Designing a nanobody against a HotDog domain

A glutamate projects from a largely nonpolar helix face on our target, the acyl-CoA thioesterase-like N-terminal HotDog domain-containing protein of Pseudorhodoferax sp. Leaf274. Every structure and binding effect described here is a model prediction, not an experimental finding.

Target: MVAGFAESAATLHLIEAIGGAKFPKCIDFSIDYLRSGRPEDTYASCEIVRLGARVALVQVRCWQGKGPDQPITVARGNFLLTEANP

Starting nanobody: QVQLVESGGGLVQAGGSLRLSCAASGRTFSIKVTGWFRQAPGKERDIVAAIIRSRGYGYYADSVKGRFTISRDNAKNTVYLQMNSLKPEDTAVYYCNALAVNRSGGHLSISWGQGTQVTVSS

Co-folded model of the target and the binder:
Amino acid sequence: MVAGFAESAATLHLIEAIGGAKFPKCIDFSIDYLRSGRPEDTYASCEIVRLGARVALVQVRCWQGKGPDQPITVARGNFLLTEANP
Amino acid sequence: QVQLVESGGGLVQAGGSLRLSCAASGRTFSIKVTGWFRQAPGKERDIVAAIIRSRGYGYYADSVKGRFTISRDNAKNTVYLQMNSLKPEDTAVYYCNALAVNRSGGHLSISWGQGTQVTVSS
């Protein structure tokens, strides 16, 4: 569940950043679970570390009530940028 | 946090149509992107369509281009996926996801629902 959450955050963030002309497909995704999650709202902060023509690298921090400086999960993934059409 | 509810799935014959709805509720967030994803048994979850708030029109994966249309009704805070000319390979659980940001902090909020089953019989 948290892994799917982090991957979805990266995917949608990339779509917003590049304007939708390409759809990201996850090539790989690495996750470090830093602490146990609670049954409460989970948030994400995404950073596009590299945006190339064919591949993007995104880092994600997931946190709950203690803010992004105390994440429960950190993740990183490479995404193949495939063509999307109107 | 934004809450999303998918609806509109069901059993339909090949060549038929369905309209999926993704209703959003929540007060303090701006939804930037809504995407429709699908997952068939034994396969990875793939994005099929997305709509970006700033653009007003949809984007589609090649596999659904010309058959699916994503749209947004701002008055109802709902995103639709109109699925026409359905094929058995469209059988999957369909999920909507939304990227929302809190205006005060810029923090991302991702929401997704439980999904809605679409089954296309031959």

Numbering is sequential along each chain, including the nanobody. The glutamate is the target's E16, on a helical stretch with F5, S8, L12 and I15. The nanobody's CDR3 and framework cover much of this stretch, while CDR2 reaches the target's G19, G20 and F23. Mutations are always in the nanobody, and each round is compared with the best design so far.

We begin with N97Y in CDR3. Predicted affinity is sharply reduced. The asparagine hydrogen-bonds to target S8 and touches L12, whereas the tyrosine variant cannot be placed reliably. The ring is probably too bulky here.

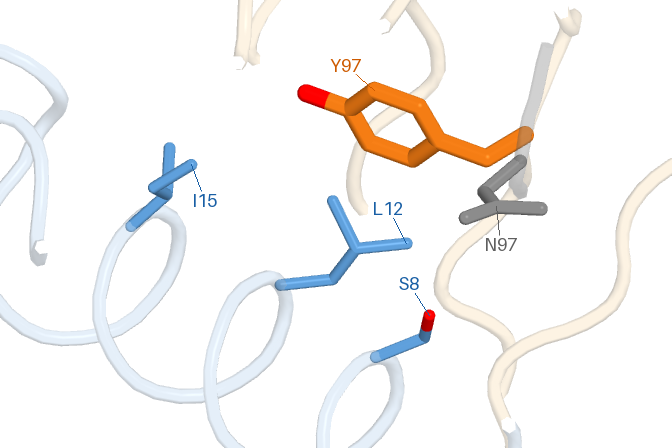
N97Y near target S8, L12 and I15, laid onto the earlier pose, with the old side chain gray, the new one orange and target residues blue. Throughout, dashed lines are the polar contacts of just the one model drawn; the discussion ignores those that don't recur across predictions.

The combination of A100L, V101Y, L108I and S109L in CDR3 is predicted to be about neutral for binding. L109 gains target F5, S8, A9 and L12, and I108 meets Y43, while the other two make no lasting contact. Extra contact need not bring a gain, and we keep the starting design.

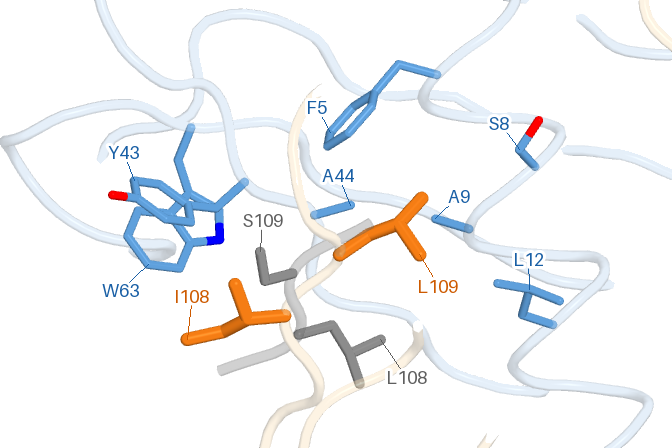
S109L and L108I near target F5, S8, A9, L12 and Y43.

A binder carrying I52F, R55K, G58D and Y59F in CDR2 is predicted to underperform the best design so far. Positions 52 and 55 both leave target G19, and F59 lacks the hydroxyl and the hydrogen bond to the G19 backbone. A looser hold on that loop may be the cost.

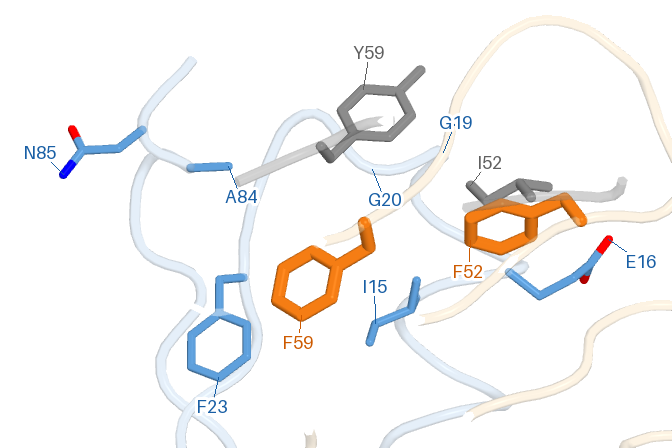
Y59F and I52F near target I15, E16, G19 and F23.

With A50Q, R55K, L99T and I110P, the model says the interface weakens greatly, and it finds no dependable pose. A50 had rested against target I15 and F23, and L99 against L12 and E16. Polar replacements may suit these greasy spots poorly, though the proline could also distort CDR3.

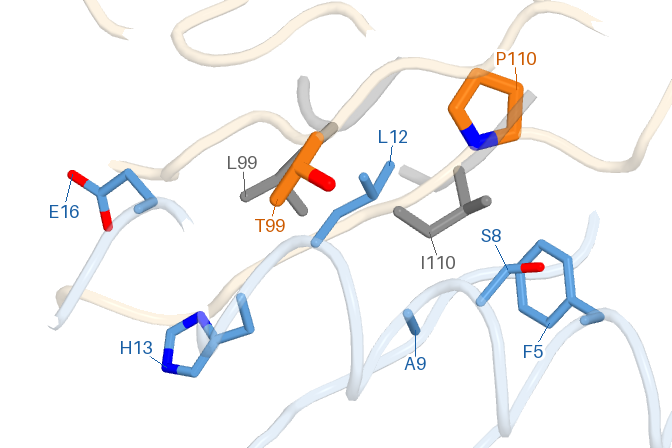
L99T and I110P near target F5, L12 and E16, laid onto the earlier pose.

What K32R, R55K, A100S and I110V do to predicted binding is strengthen it. In CDR1, K32 only grazed target E16, but arginine forms a salt bridge with it. In CDR3, V110 settles against target F5 and A9. Either could contribute, and all four mutations are carried forward.

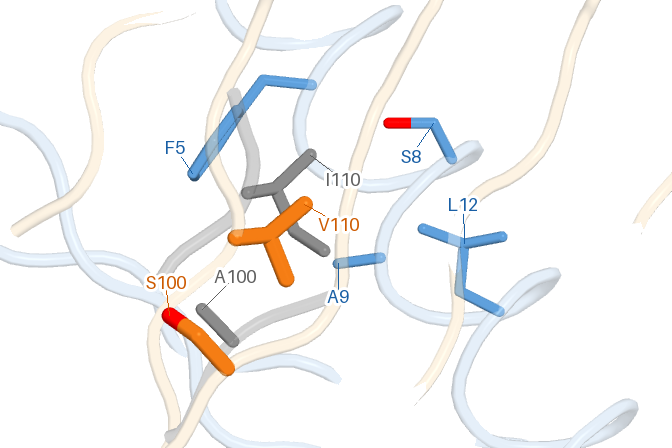
I110V and A100S near target F5, S8, A9 and L12.

Together, I52L, Y59N, L99F and S109N push predicted binding downward. L52 keeps its partners and F99 adds target H13 and E16, but N59 loses the tyrosine's bond to target G19 and covers less surface. Losing the ring is a plausible, unproven cause.

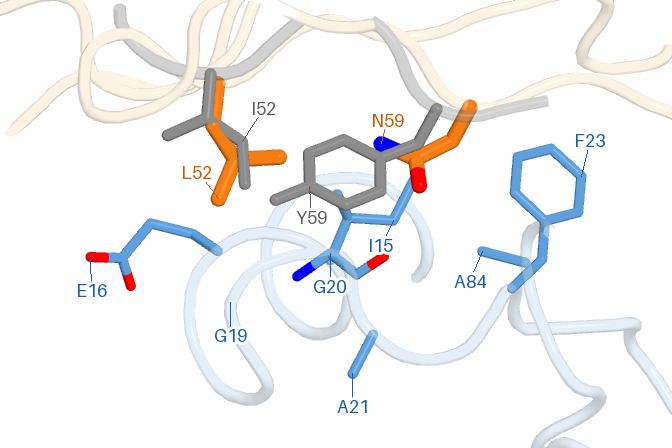
Y59N and I52L near target I15, G19, G20 and F23.

After T34V, G56E and H107Y, predicted affinity is greatly improved. Positions 34 and 56 have no stable target contact, and Y107 in CDR3 touches target W63 as the histidine did. Elsewhere, binder R45 bonds to target S8 and binder L108 gains H13 and A44, while binder Y59 loses its G19 bond. These contacts do not clearly explain so large a gain. All three mutations stay.

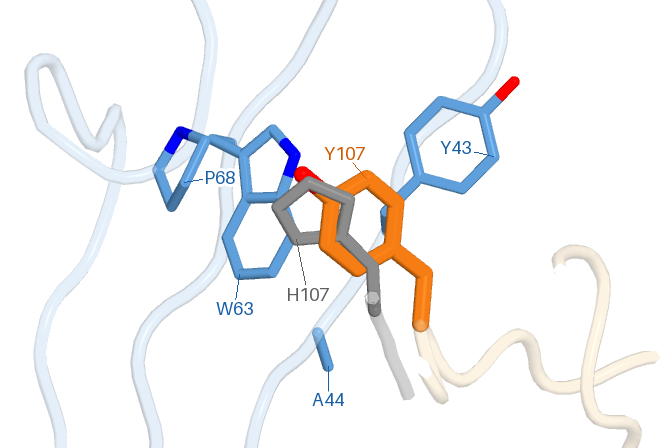
H107Y near target Y43, A44 and W63.

The G58N, Y59T and N97Y set is predicted to hurt binding badly. T59 trades target G20 for I15, and Y97 touches target S8 without the asparagine's hydrogen bond. Since N97Y is damaging alone, it is a likely contributor.

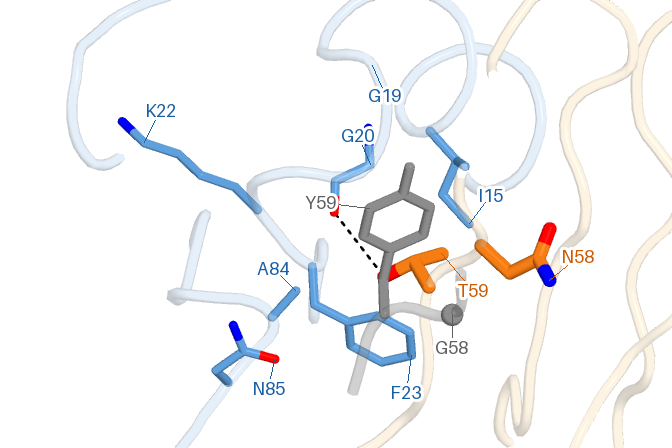
Y59T and G58N near target I15, G20 and F23.

A binder with G58P, Y59E, L99I and Y107H is expected to fall far short of the best design so far. E59 places a charge beside target F23, I99 loses target H13, and H107 undoes part of the previous gain's mutation set. Any of these might matter, as might a rigid proline replacing glycine.

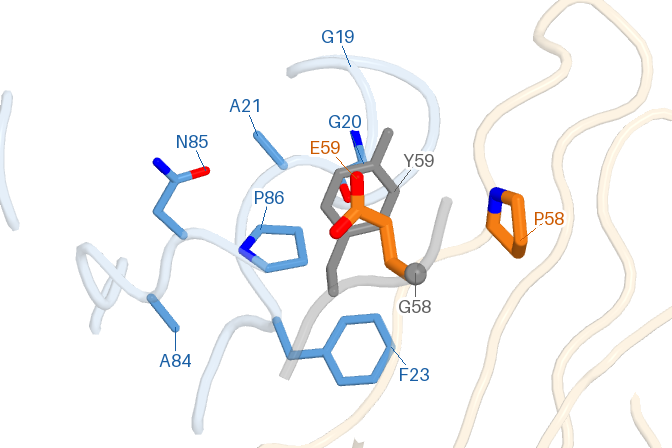
Y59E and G58P near target G20, A21 and F23.

For Y59F, N97S and L108I, the model says the interface stays about as strong. F59 spreads across target G19 through A21, F23, A84 and P86, I108 keeps the leucine's contacts, and S97 drops the bond to target S8. Gains and losses may cancel. None of the three is kept.

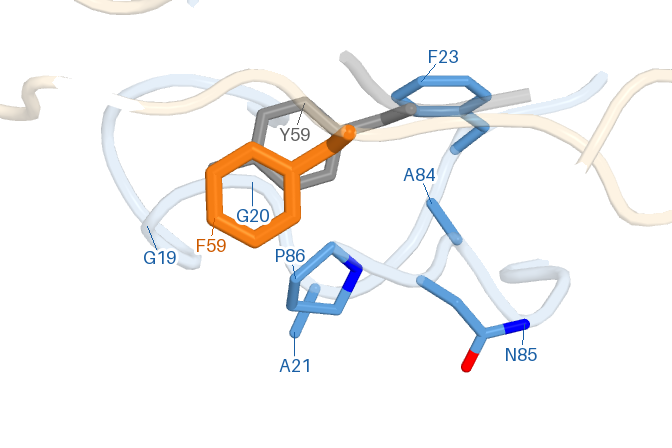
Y59F near target G19, G20, F23, A84 and P86.

What G58L, Y59F, A98S and S109R do to predicted binding is weaken it severely. This time F59 reaches only target I15 and F23, R109 meets target Y43, and binder N97 and R45 both release target S8. Y59F was tolerated a round ago, so suspicion falls on its companions, including the loss of flexible G58.

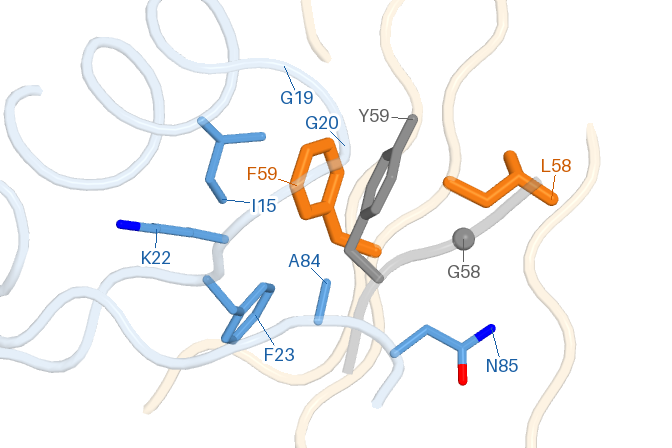
Y59F and G58L near target I15, G20 and F23.

S30I, V33T, S54T and Y57R drive predicted binding steeply downward. In CDR1, V33 lay against target L12 and E16, which threonine merely brushes, and R57 picks up target P86. Swapping a methyl for a hydroxyl beside a leucine may be costly, although it is not tested alone.

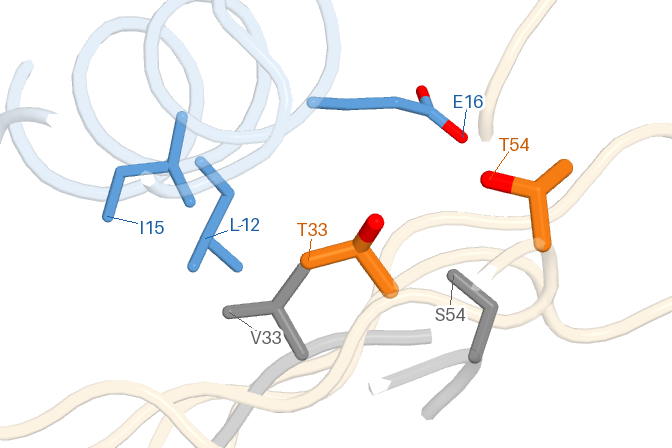
V33T and S54T near target L12, I15 and E16.

Predicted affinity after L108E alone is improved. The leucine touched target H13, A44 and C46, with a backbone bond to A44. The glutamate instead lies against target Y43, while binder Y107 leaves W63 and hydrogen-bonds to H13. No salt bridge appears, so the benefit probably comes from CDR3 resettling, despite the loss of both bonds to target S8. We carry E108 forward.

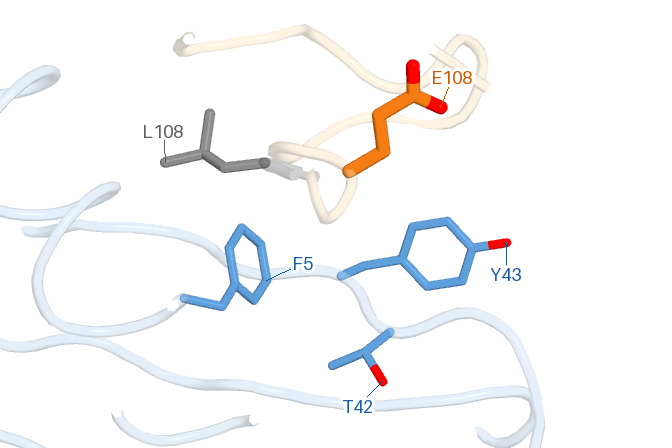
L108E near target F5, T42 and Y43, with the old binder laid onto the new pose.

The N97D, G105R and S109Q combination is predicted to hurt binding. D97 bonds to target S8, but Q109 moves to target Y43, giving up the serine's contact with F5 and its backbone bond to T42. This arrangement of CDR3 may need a small residue at 109.

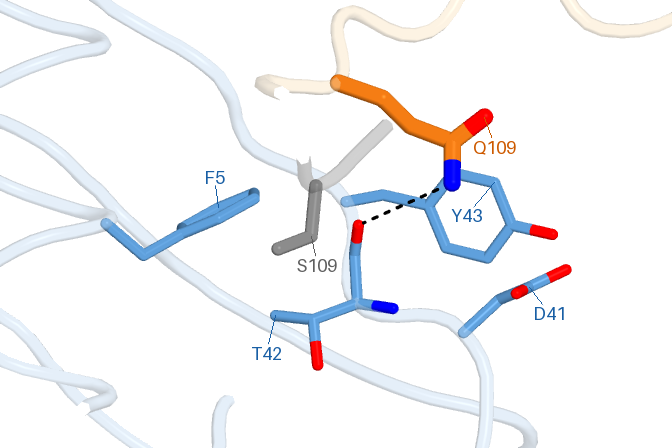
S109Q near target F5, T42 and Y43.

A binder carrying only N97S is predicted to trail the best design so far. Both side chains just skim target S8 and L12, so direct contacts explain little. Binder Y107 loses target H13 and binder L99 loses A9, suggesting that the asparagine helps position CDR3.

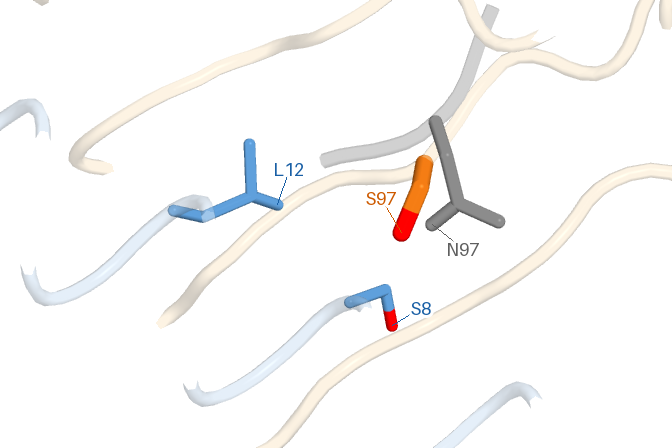
N97S near target S8 and L12.

For R32I, the model says the interface weakens markedly. Isoleucine still touches target E16 but cannot form the salt bridge. This single mutation argues that the charge pair matters well beyond simple contact.

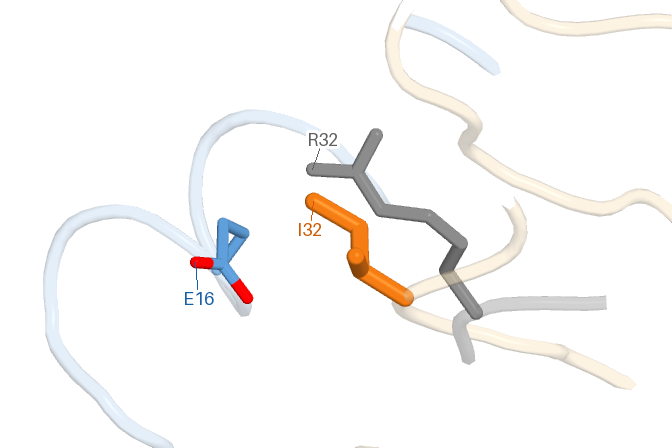
R32I beside target E16.

The best design overall is the one reached with L108E, which also carries K32R, T34V, R55K, G56E, A100S, H107Y and I110V. It is predicted to bind far better than the start, with a confidently modelled interface.

Final nanobody: QVQLVESGGGLVQAGGSLRLSCAASGRTFSIRVVGWFRQAPGKERDIVAAIIRSKEYGYYADSVKGRFTISRDNAKNTVYLQMNSLKPEDTAVYYCNALSVNRSGGYESVSWGQGTQVTVSS

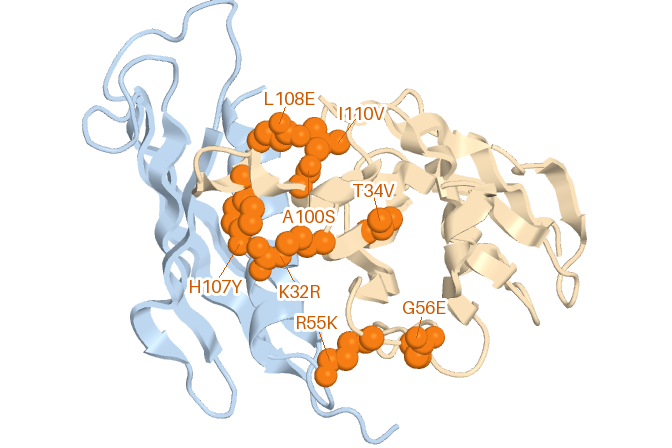
The final complex, with the target pale blue, the binder pale orange and side chains that differ from the start as orange spheres.

The predictions favor an arginine at binder position 32, paired with target E16, beside a nonpolar cover for target L12, I15 and F23 made from binder V33, F37, I47, A50, I52 and L99. They favor an aromatic ring at 59 over the target's G19 and G20, with glycine before it. In CDR3 they favor asparagine at 97, tyrosine at 107 to engage target H13, glutamate at 108 against target Y43, and a small serine at 109 against target T42.

They argue against a bulky ring or a serine at 97 and against an uncharged residue like isoleucine at 32. Polar replacements in the nonpolar cover and substitutions of G58 also look best avoided, though that evidence comes only from combined mutations.